User: A tyrosine sits just short of the C terminus of 5-hydroxyisourate hydrolase from Bifurcata, in a site made of strands and loops. How does this 87-residue minibinder meet it?

Target: MDGLPDEGGGRPQVANSSEGHHTSLSVHALNVLTGLPATGLGVHLSQLRDSNQAWMELMTSATSTDGRMDRSPLASLQLESGTYKLRFATGEYWQQQGLSSFYPYVEVVFTITKAERKVHVPLLLSPYSYATYRGS

Starting binder: SSPRERRMRELMRELEATAGQIDKVAAETGDLKEMNRLLMQMANILVEMVNLAGSERELEAVERLIERYLREKGKLMREAKARQAAQ

Computed backbone of the complex, before any changes:
Amino acid sequence: MDGLPDEGGGRPQVANSSEGHHTSLSVHALNVLTGLPATGLGVHLSQLRDSNQAWMELMTSATSTDGRMDRSPLASLQLESGTYKLRFATGEYWQQQGLSSFYPYVEVVFTITKAERKVHVPLLLSPYSYATYRGS
Amino acid sequence: SSPRERRMRELMRELEATAGQIDKVAAETGDLKEMNRLLMQMANILVEMVNLAGSERELEAVERLIERYLREKGKLMREAKARQAAQ
């Protein structure tokens, strides 16, 4: 039973599964004003569809108490190479804290290539500024 | 040492100086506006250090600095806010 319709890649874990090549994605949001994780920040992940250049939403979630993305709904999702977008609901986040933000939301567009097993996207967030980079 | 390494050391000195300025403002006035400005300046220095990192190992080291400095100085900001709210 394990051999025939087994979704497990073959021996070479990446090579046997061009459909099974996957990259894990992680997010970590930090509130610069408090020095604490940004908890309850809305996050949408989308993938660019080559055929019509439209975004296809893959996940909607919010950051947990540690400022990271809840991965449970997407545990079975494997990210192929391609172009992706993270949208952070930063305006709502700051509004809930009684503050205004210059940005109604923040979007980060990036690529995943076959060379990458992990992609980490930190977000340093304040009401009038943000920074992001390719993390480790 | 290379120019990149010298620039990294300069940024580290600027980071420490900015953190010291936050300490001073917190202790002397608790001016929330000035502390916020300095926190933003510190964050900008840390991002510049990320951009300068030449290896995964260096990037990991800078990421630890980001967490440490933001946590430590963010705490001073939170304490200053709490004192002002109690007035």
């Amino acid at each position: 039973m394990d051999g025939l319709p087994d979704e497990g890649g073959g021996r070479p874990q990446v090579a046997n599964s061009s459909e099974g090549h996957h990259t894990s994605l992680s997010v970590h949001a930090l509130n610069v004003l408090t020095g604490l994780p940004a908890t309850g920040l809305g996050v949408h992940l989308s993938q660019l569809r080559d055929s019509n250049q439209a975004w296809m939403e893959l996940m909607t979630s919010a950051t947990s108490t540690d400022g990271r993305m809840d991965r449970s709904p997407l545990a079975s999702l494997q990210l192929e190479s391609g172009t992706y977008k993270l949208r952070f609901a930063t305006g709502e986040y700051w509004q809930q804290q009684g503050l205004s933000s210059f940005y109604p939301y923040v979007e980060v567009v990036f690529t995943i290539t076959k060379a990458e097993r992990k992609v980490h996207v930190p977000l340093l967030l304040s009401p009038y500024s943000y920074a992001t980079y390719r993390g480790s | 040492s290379s120019p990149r390494e010298r620039r990294m050391r300069e940024l580290m000195r600027e980071l420490e100086a900015t953190a010291g300025q936050i300490d001073k403002v917190a202790a002397e006035t608790g001016d929330l506006k000035e502390m916020n400005r300095l926190l933003m300046q510190m964050a900008n220095i840390l991002v510049e250090m990320v951009n300068l990192a030449g290896s995964e190992r260096e990037l990991e080291a800078v990421e630890r600095l980001i967490e440490r400095y933001l946590r430590e100085k963010g705490k001073l900001m939170r304490e200053a806010k709490a004192r002002q709210a109690a007035q």

Advisor: That tyrosine is the target's Tyr133, and the binder's second and third helices surround it with Val50, Leu59, Glu63 and Ile66. Further along, the binder's Met40, Ala43 and Leu70 gather around target Val32. Every structure and change in binding described here comes from computation, with nothing measured.

User: What happens to the binder with alanine in place of Leu39, serine in place of Glu63 and alanine in place of Glu67?

Advisor: Predicted binding is much weaker, so the starting design stays. Originally, Glu63 hydrogen-bonds to target Ser136, while Leu39 grazes target Val32 and Leu33, and Glu67 grazes target His28. The variant cannot be placed reliably on the target, and no single swap can take the blame.

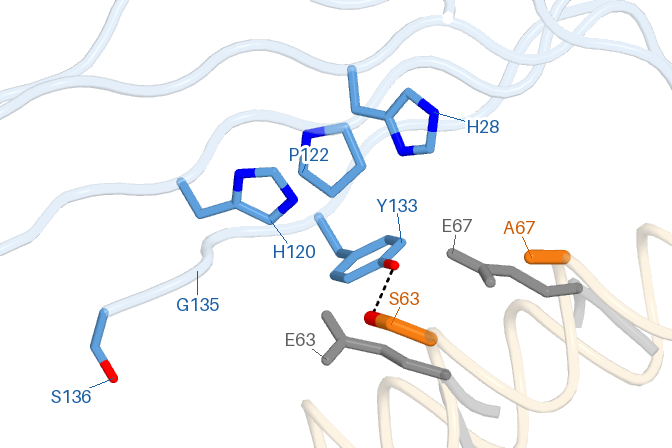
Serine and alanine in place of Glu63 and Glu67 near target His28, Tyr133 and Ser136, with old side chains gray, new ones orange and target residues blue. Dashes in these pictures mark polar contacts in a single prediction; the discussion ignores those that don't recur across predictions.

User: What about histidine in place of Arg71, on the third helix?

Advisor: The swap is predicted to be neutral and is not kept. Arginine only skims target Gly35, and histidine skims target Gly35 and Leu36, suggesting that neither contributes much.

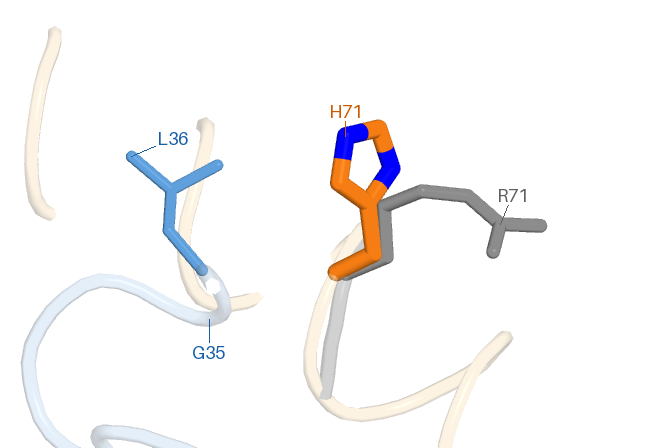
Histidine in place of Arg71, beside target Gly35 and Leu36.

User: And valine in place of Ile66, on the same helix?

Advisor: Predicted binding is about the same, so isoleucine stays. It rests against target Leu124 and Tyr133, whereas valine, one carbon smaller, keeps only Leu124. The extra reach seems dispensable.

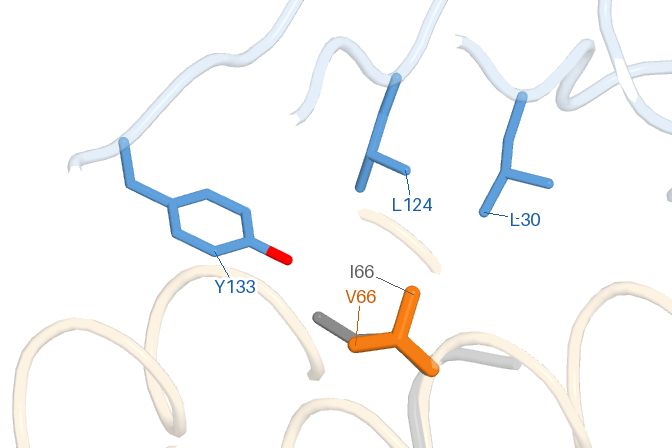
Valine in place of Ile66, with target Leu30, Leu124 and Tyr133.

User: How does valine in place of Ala43 fare?

Advisor: Predicted binding is stronger, and this variant becomes the best design so far. Both residues meet target Val32 from the second helix. Valine's two additional methyl groups probably fill the space against that hydrophobic partner more completely.

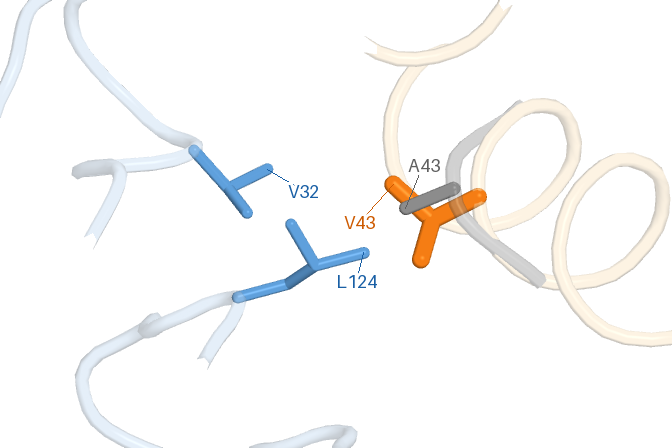
Valine in place of Ala43, near target Val32 and Leu124.

User: What does tyrosine in place of Met77 do?

Advisor: It is predicted to be highly beneficial and is carried forward with Val43. At this third-helix position, methionine hardly reaches target Leu33, but tyrosine lies against it. The binder's Asn36 and Leu39 also close onto Leu33, and its Met40 gains target Ser129. A broad, rigid ring plausibly helps enclose the leucine better than a flexible chain does.

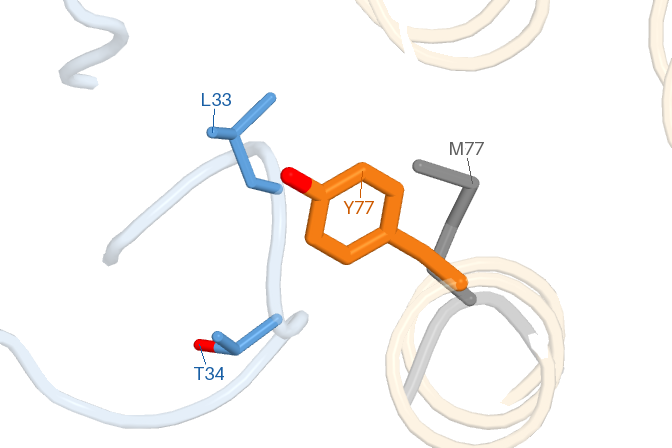
Tyrosine in place of Met77, beside target Leu33 and Thr34.

User: And alanine in place of Asn36, on the second helix?

Advisor: Predicted binding is stronger, so alanine joins the best design so far. Asparagine presses against target Leu33, while alanine only brushes it. Reduced contact does not explain the gain, though removing a polar amide from beside a hydrophobic side chain may help.

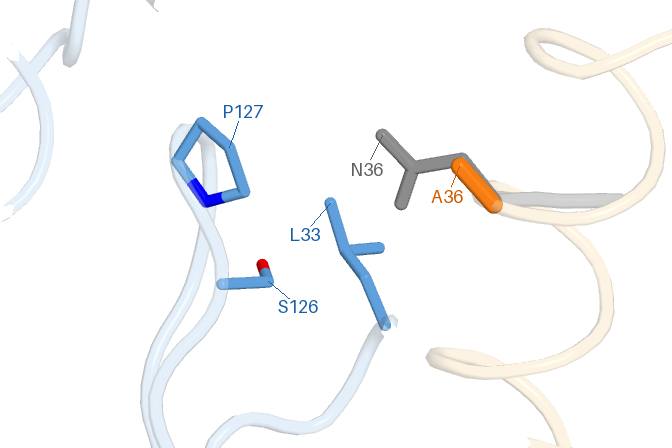
Alanine in place of Asn36, with target Leu33, Ser126 and Pro127.

User: What about isoleucine in place of Tyr77?

Advisor: This variant has much weaker predicted binding, and tyrosine stays. Isoleucine scarcely meets target Leu33, which the ring covers. The binder's Leu39 shifts from Leu33 to target Val32, and its Met40 loses target Val32 and Ser129. A salt bridge from binder Glu56 to target Arg134 appears without rescuing the result. Hydrophobicity alone seems insufficient at position 77.

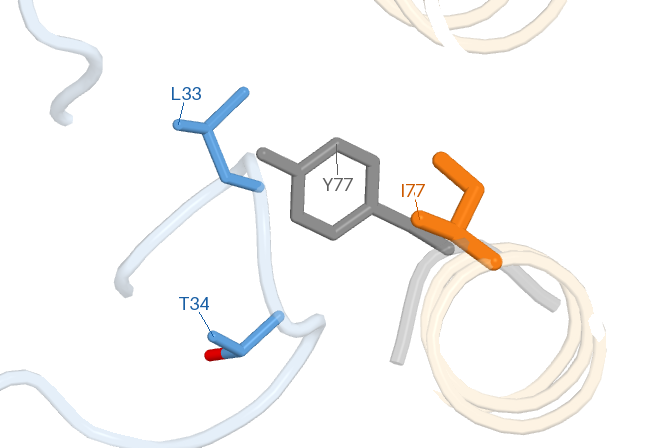
Isoleucine in place of Tyr77, beside target Leu33 and Thr34.

User: How about phenylalanine in place of Leu39?

Advisor: It is predicted to be neutral, so leucine remains. From the second helix, the ring keeps leucine's contact with target Leu33 and adds Val32. Elsewhere, binder Leu59 gains target Gly135, but binder Met40 and Val43 lose target Tyr130 and Leu124, respectively. The gains and losses may cancel.

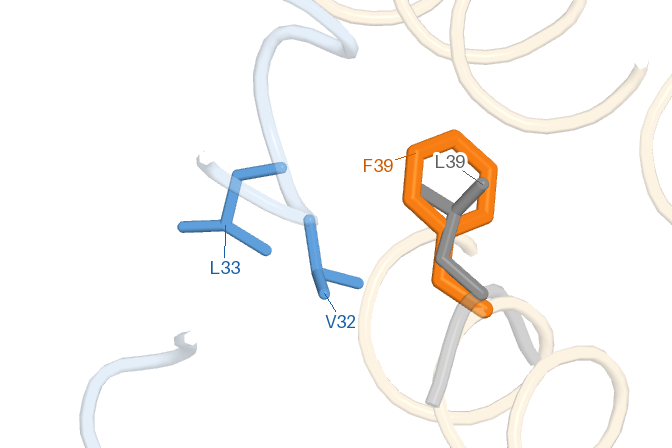
Phenylalanine in place of Leu39, near target Val32 and Leu33.

User: And isoleucine in place of Ala36?

Advisor: Predicted binding hardly changes, and alanine stays. Isoleucine sits more firmly on target Leu33 and reaches Tyr128, while binder Met40 trades target Val32, Ser129 and Tyr130 for Tyr128. Since a bulkier residue is tolerated, asparagine's drawback is more likely polarity than size.

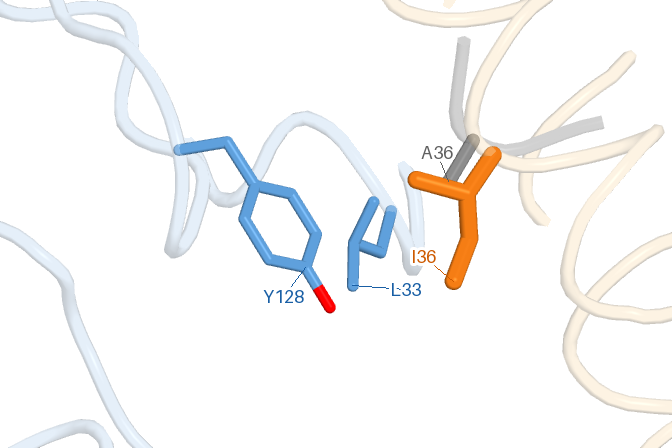
Isoleucine in place of Ala36, with target Leu33 and Tyr128.

User: What comes of asparagine in place of Glu56?

Advisor: The swap is predicted to be neutral and is left behind. In the best design so far, this third-helix glutamate merely grazes target Ser136, as does asparagine. Its salt bridge to target Arg134 appears in only some models, so the charge probably matters little.

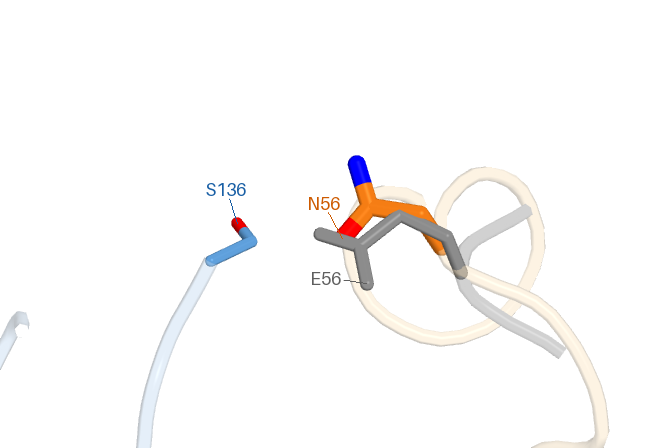
Asparagine in place of Glu56, near target Ser136.

User: What about histidine in place of Arg78?

Advisor: Predicted binding is far weaker, so arginine is retained. It extends from the third helix to hydrogen-bond with the backbone of target Thr34, lying along target Thr34 and Leu36. Histidine makes only glancing contact with target Leu33 and Thr34, and is presumably too short to supply that bond.

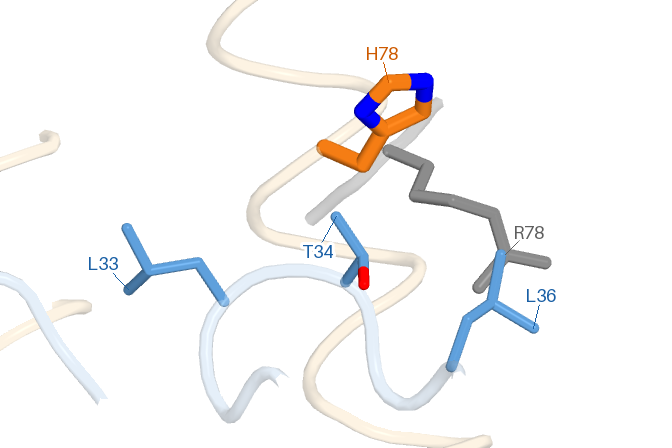
Histidine in place of Arg78, with target Leu33, Thr34 and Leu36.

User: And phenylalanine in place of Tyr77?

Advisor: Predicted binding is essentially unchanged, and tyrosine stays. Either ring rests on target Leu33, so the hydroxyl appears unnecessary. Taken with methionine and isoleucine, this points to the aromatic ring as the useful feature.

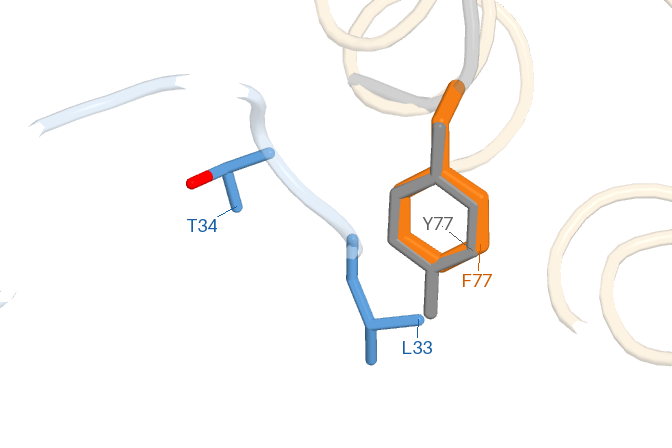
Phenylalanine in place of Tyr77, beside target Leu33 and Thr34.

User: How does methionine in place of Glu63 turn out?

Advisor: It is predicted to be strongly deleterious and is dropped. Glutamate lies against target Tyr133 and hydrogen-bonds to Ser136, including its backbone. Methionine still fits against both and adds target Gly135, but the hydrogen bonds vanish, and binder Met40 changes partners too. Nonpolar contact apparently cannot replace those bonds.

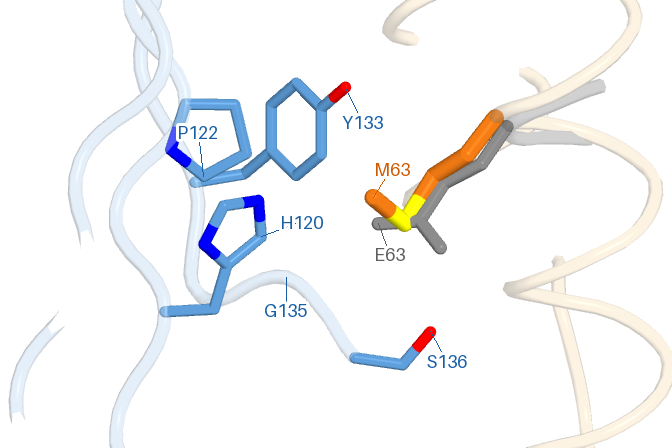
Methionine in place of Glu63, with target Tyr133, Gly135 and Ser136.

User: What about arginine in place of Glu63?

Advisor: Predicted binding is again much weaker, so glutamate remains. Arginine loses the bonds to target Ser136 and only skims Tyr133. Being polar is seemingly not enough: glutamate accepts hydrogen bonds, whereas arginine is a longer, oppositely charged donor.

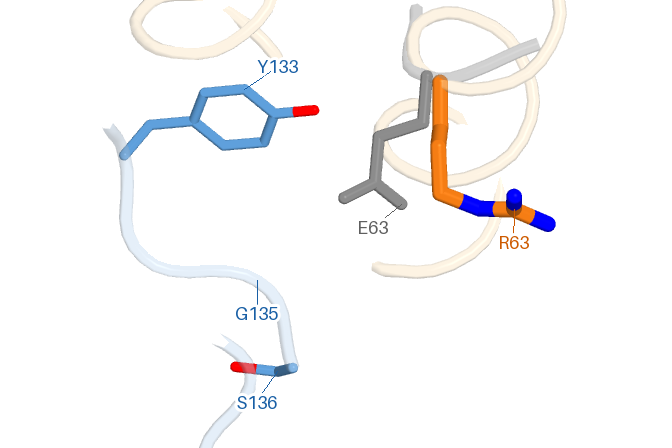
Arginine in place of Glu63, near target Tyr133, Gly135 and Ser136.

User: And asparagine in place of Leu70, on the third helix?

Advisor: This swap is predicted to be deleterious, and leucine stays. Leucine spans target Leu30 and Val32, while asparagine keeps only Leu30. Binder Met40 also leaves target Val32, Ser129 and Tyr130 for Ser126. A polar amide probably suits this hydrophobic patch poorly.

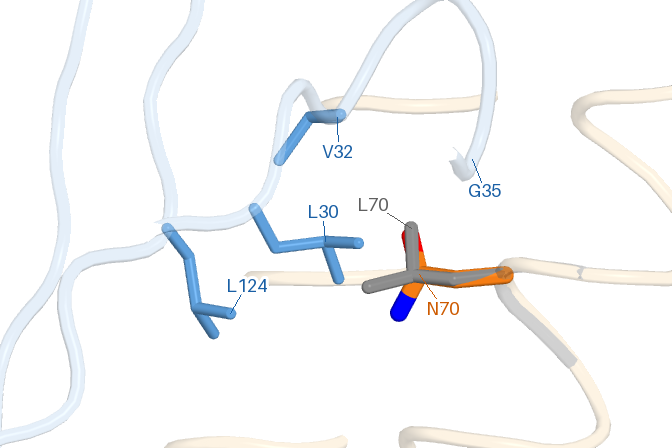
Asparagine in place of Leu70, with target Leu30, Val32, Gly35 and Leu124.

User: What happens with glycine in place of Ala36, alanine in place of Val50 and lysine in place of Glu60?

Advisor: Predicted binding is stronger, and all three are kept. Glycine brushes target Leu33 as alanine does, and Ala50 preserves valine's contact with target Tyr133. On the third helix, Lys60 settles against target Ser136, which glutamate hardly reaches. Binder Glu63 gains a hydrogen bond to Tyr133, and binder Leu59 and Leu70 pick up target Gly135 and Gly35, respectively. Lysine may suit the negative charge at the target's C terminus, and smaller side chains may allow a closer approach, but no variant separates these effects.

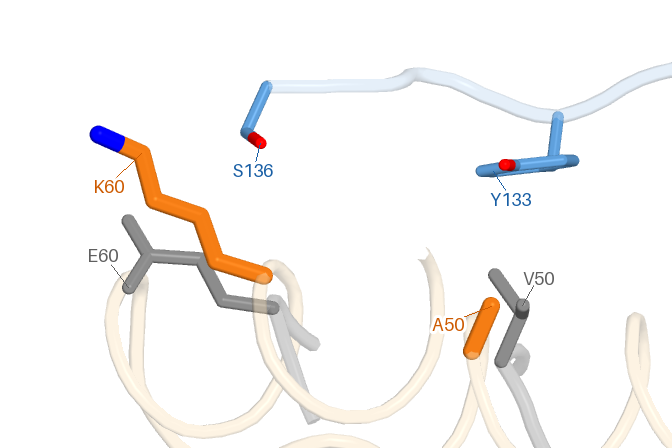
Alanine in place of Val50 and lysine in place of Glu60, with target Tyr133 and Ser136.

User: Which design comes out best overall?

Advisor: That last variant, which differs from the start by carrying Gly36, Val43, Ala50, Lys60 and Tyr77. Its predicted binding is much stronger than the starting design's, and its interface is modelled with confidence.

Final binder: SSPRERRMRELMRELEATAGQIDKVAAETGDLKEMGRLLMQMVNILVEMANLAGSERELKAVERLIERYLREKGKLYREAKARQAAQ

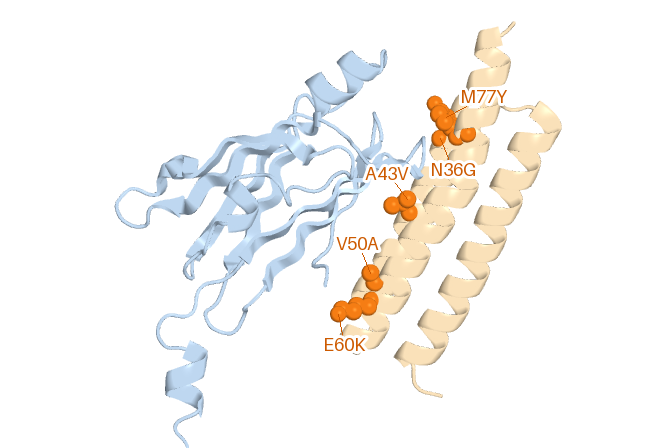
The whole final complex, with the target pale blue, the binder pale orange and side chains that differ from the start as orange spheres.

User: So what does this target want from a binder?

Advisor: The predictions favor hydrophobic packing held between two polar anchors. One anchor is binder Glu63, hydrogen-bonded to target Tyr133 and Ser136. The other is binder Arg78, reaching the backbone of target Thr34. For the packing, they favor tyrosine or phenylalanine at binder position 77 against target Leu33, valine at 43 against target Val32, and leucine at 70 across target Leu30 and Val32.

Alanine or isoleucine serves better than asparagine at binder position 36, while glycine there is supported only together with Ala50 and Lys60. Binder positions 39, 56, 66 and 71 tolerate the swaps tried singly, without gain. The predictions argue against methionine or arginine at 63, histidine at 78, asparagine at 70, and giving up the aromatic ring at 77.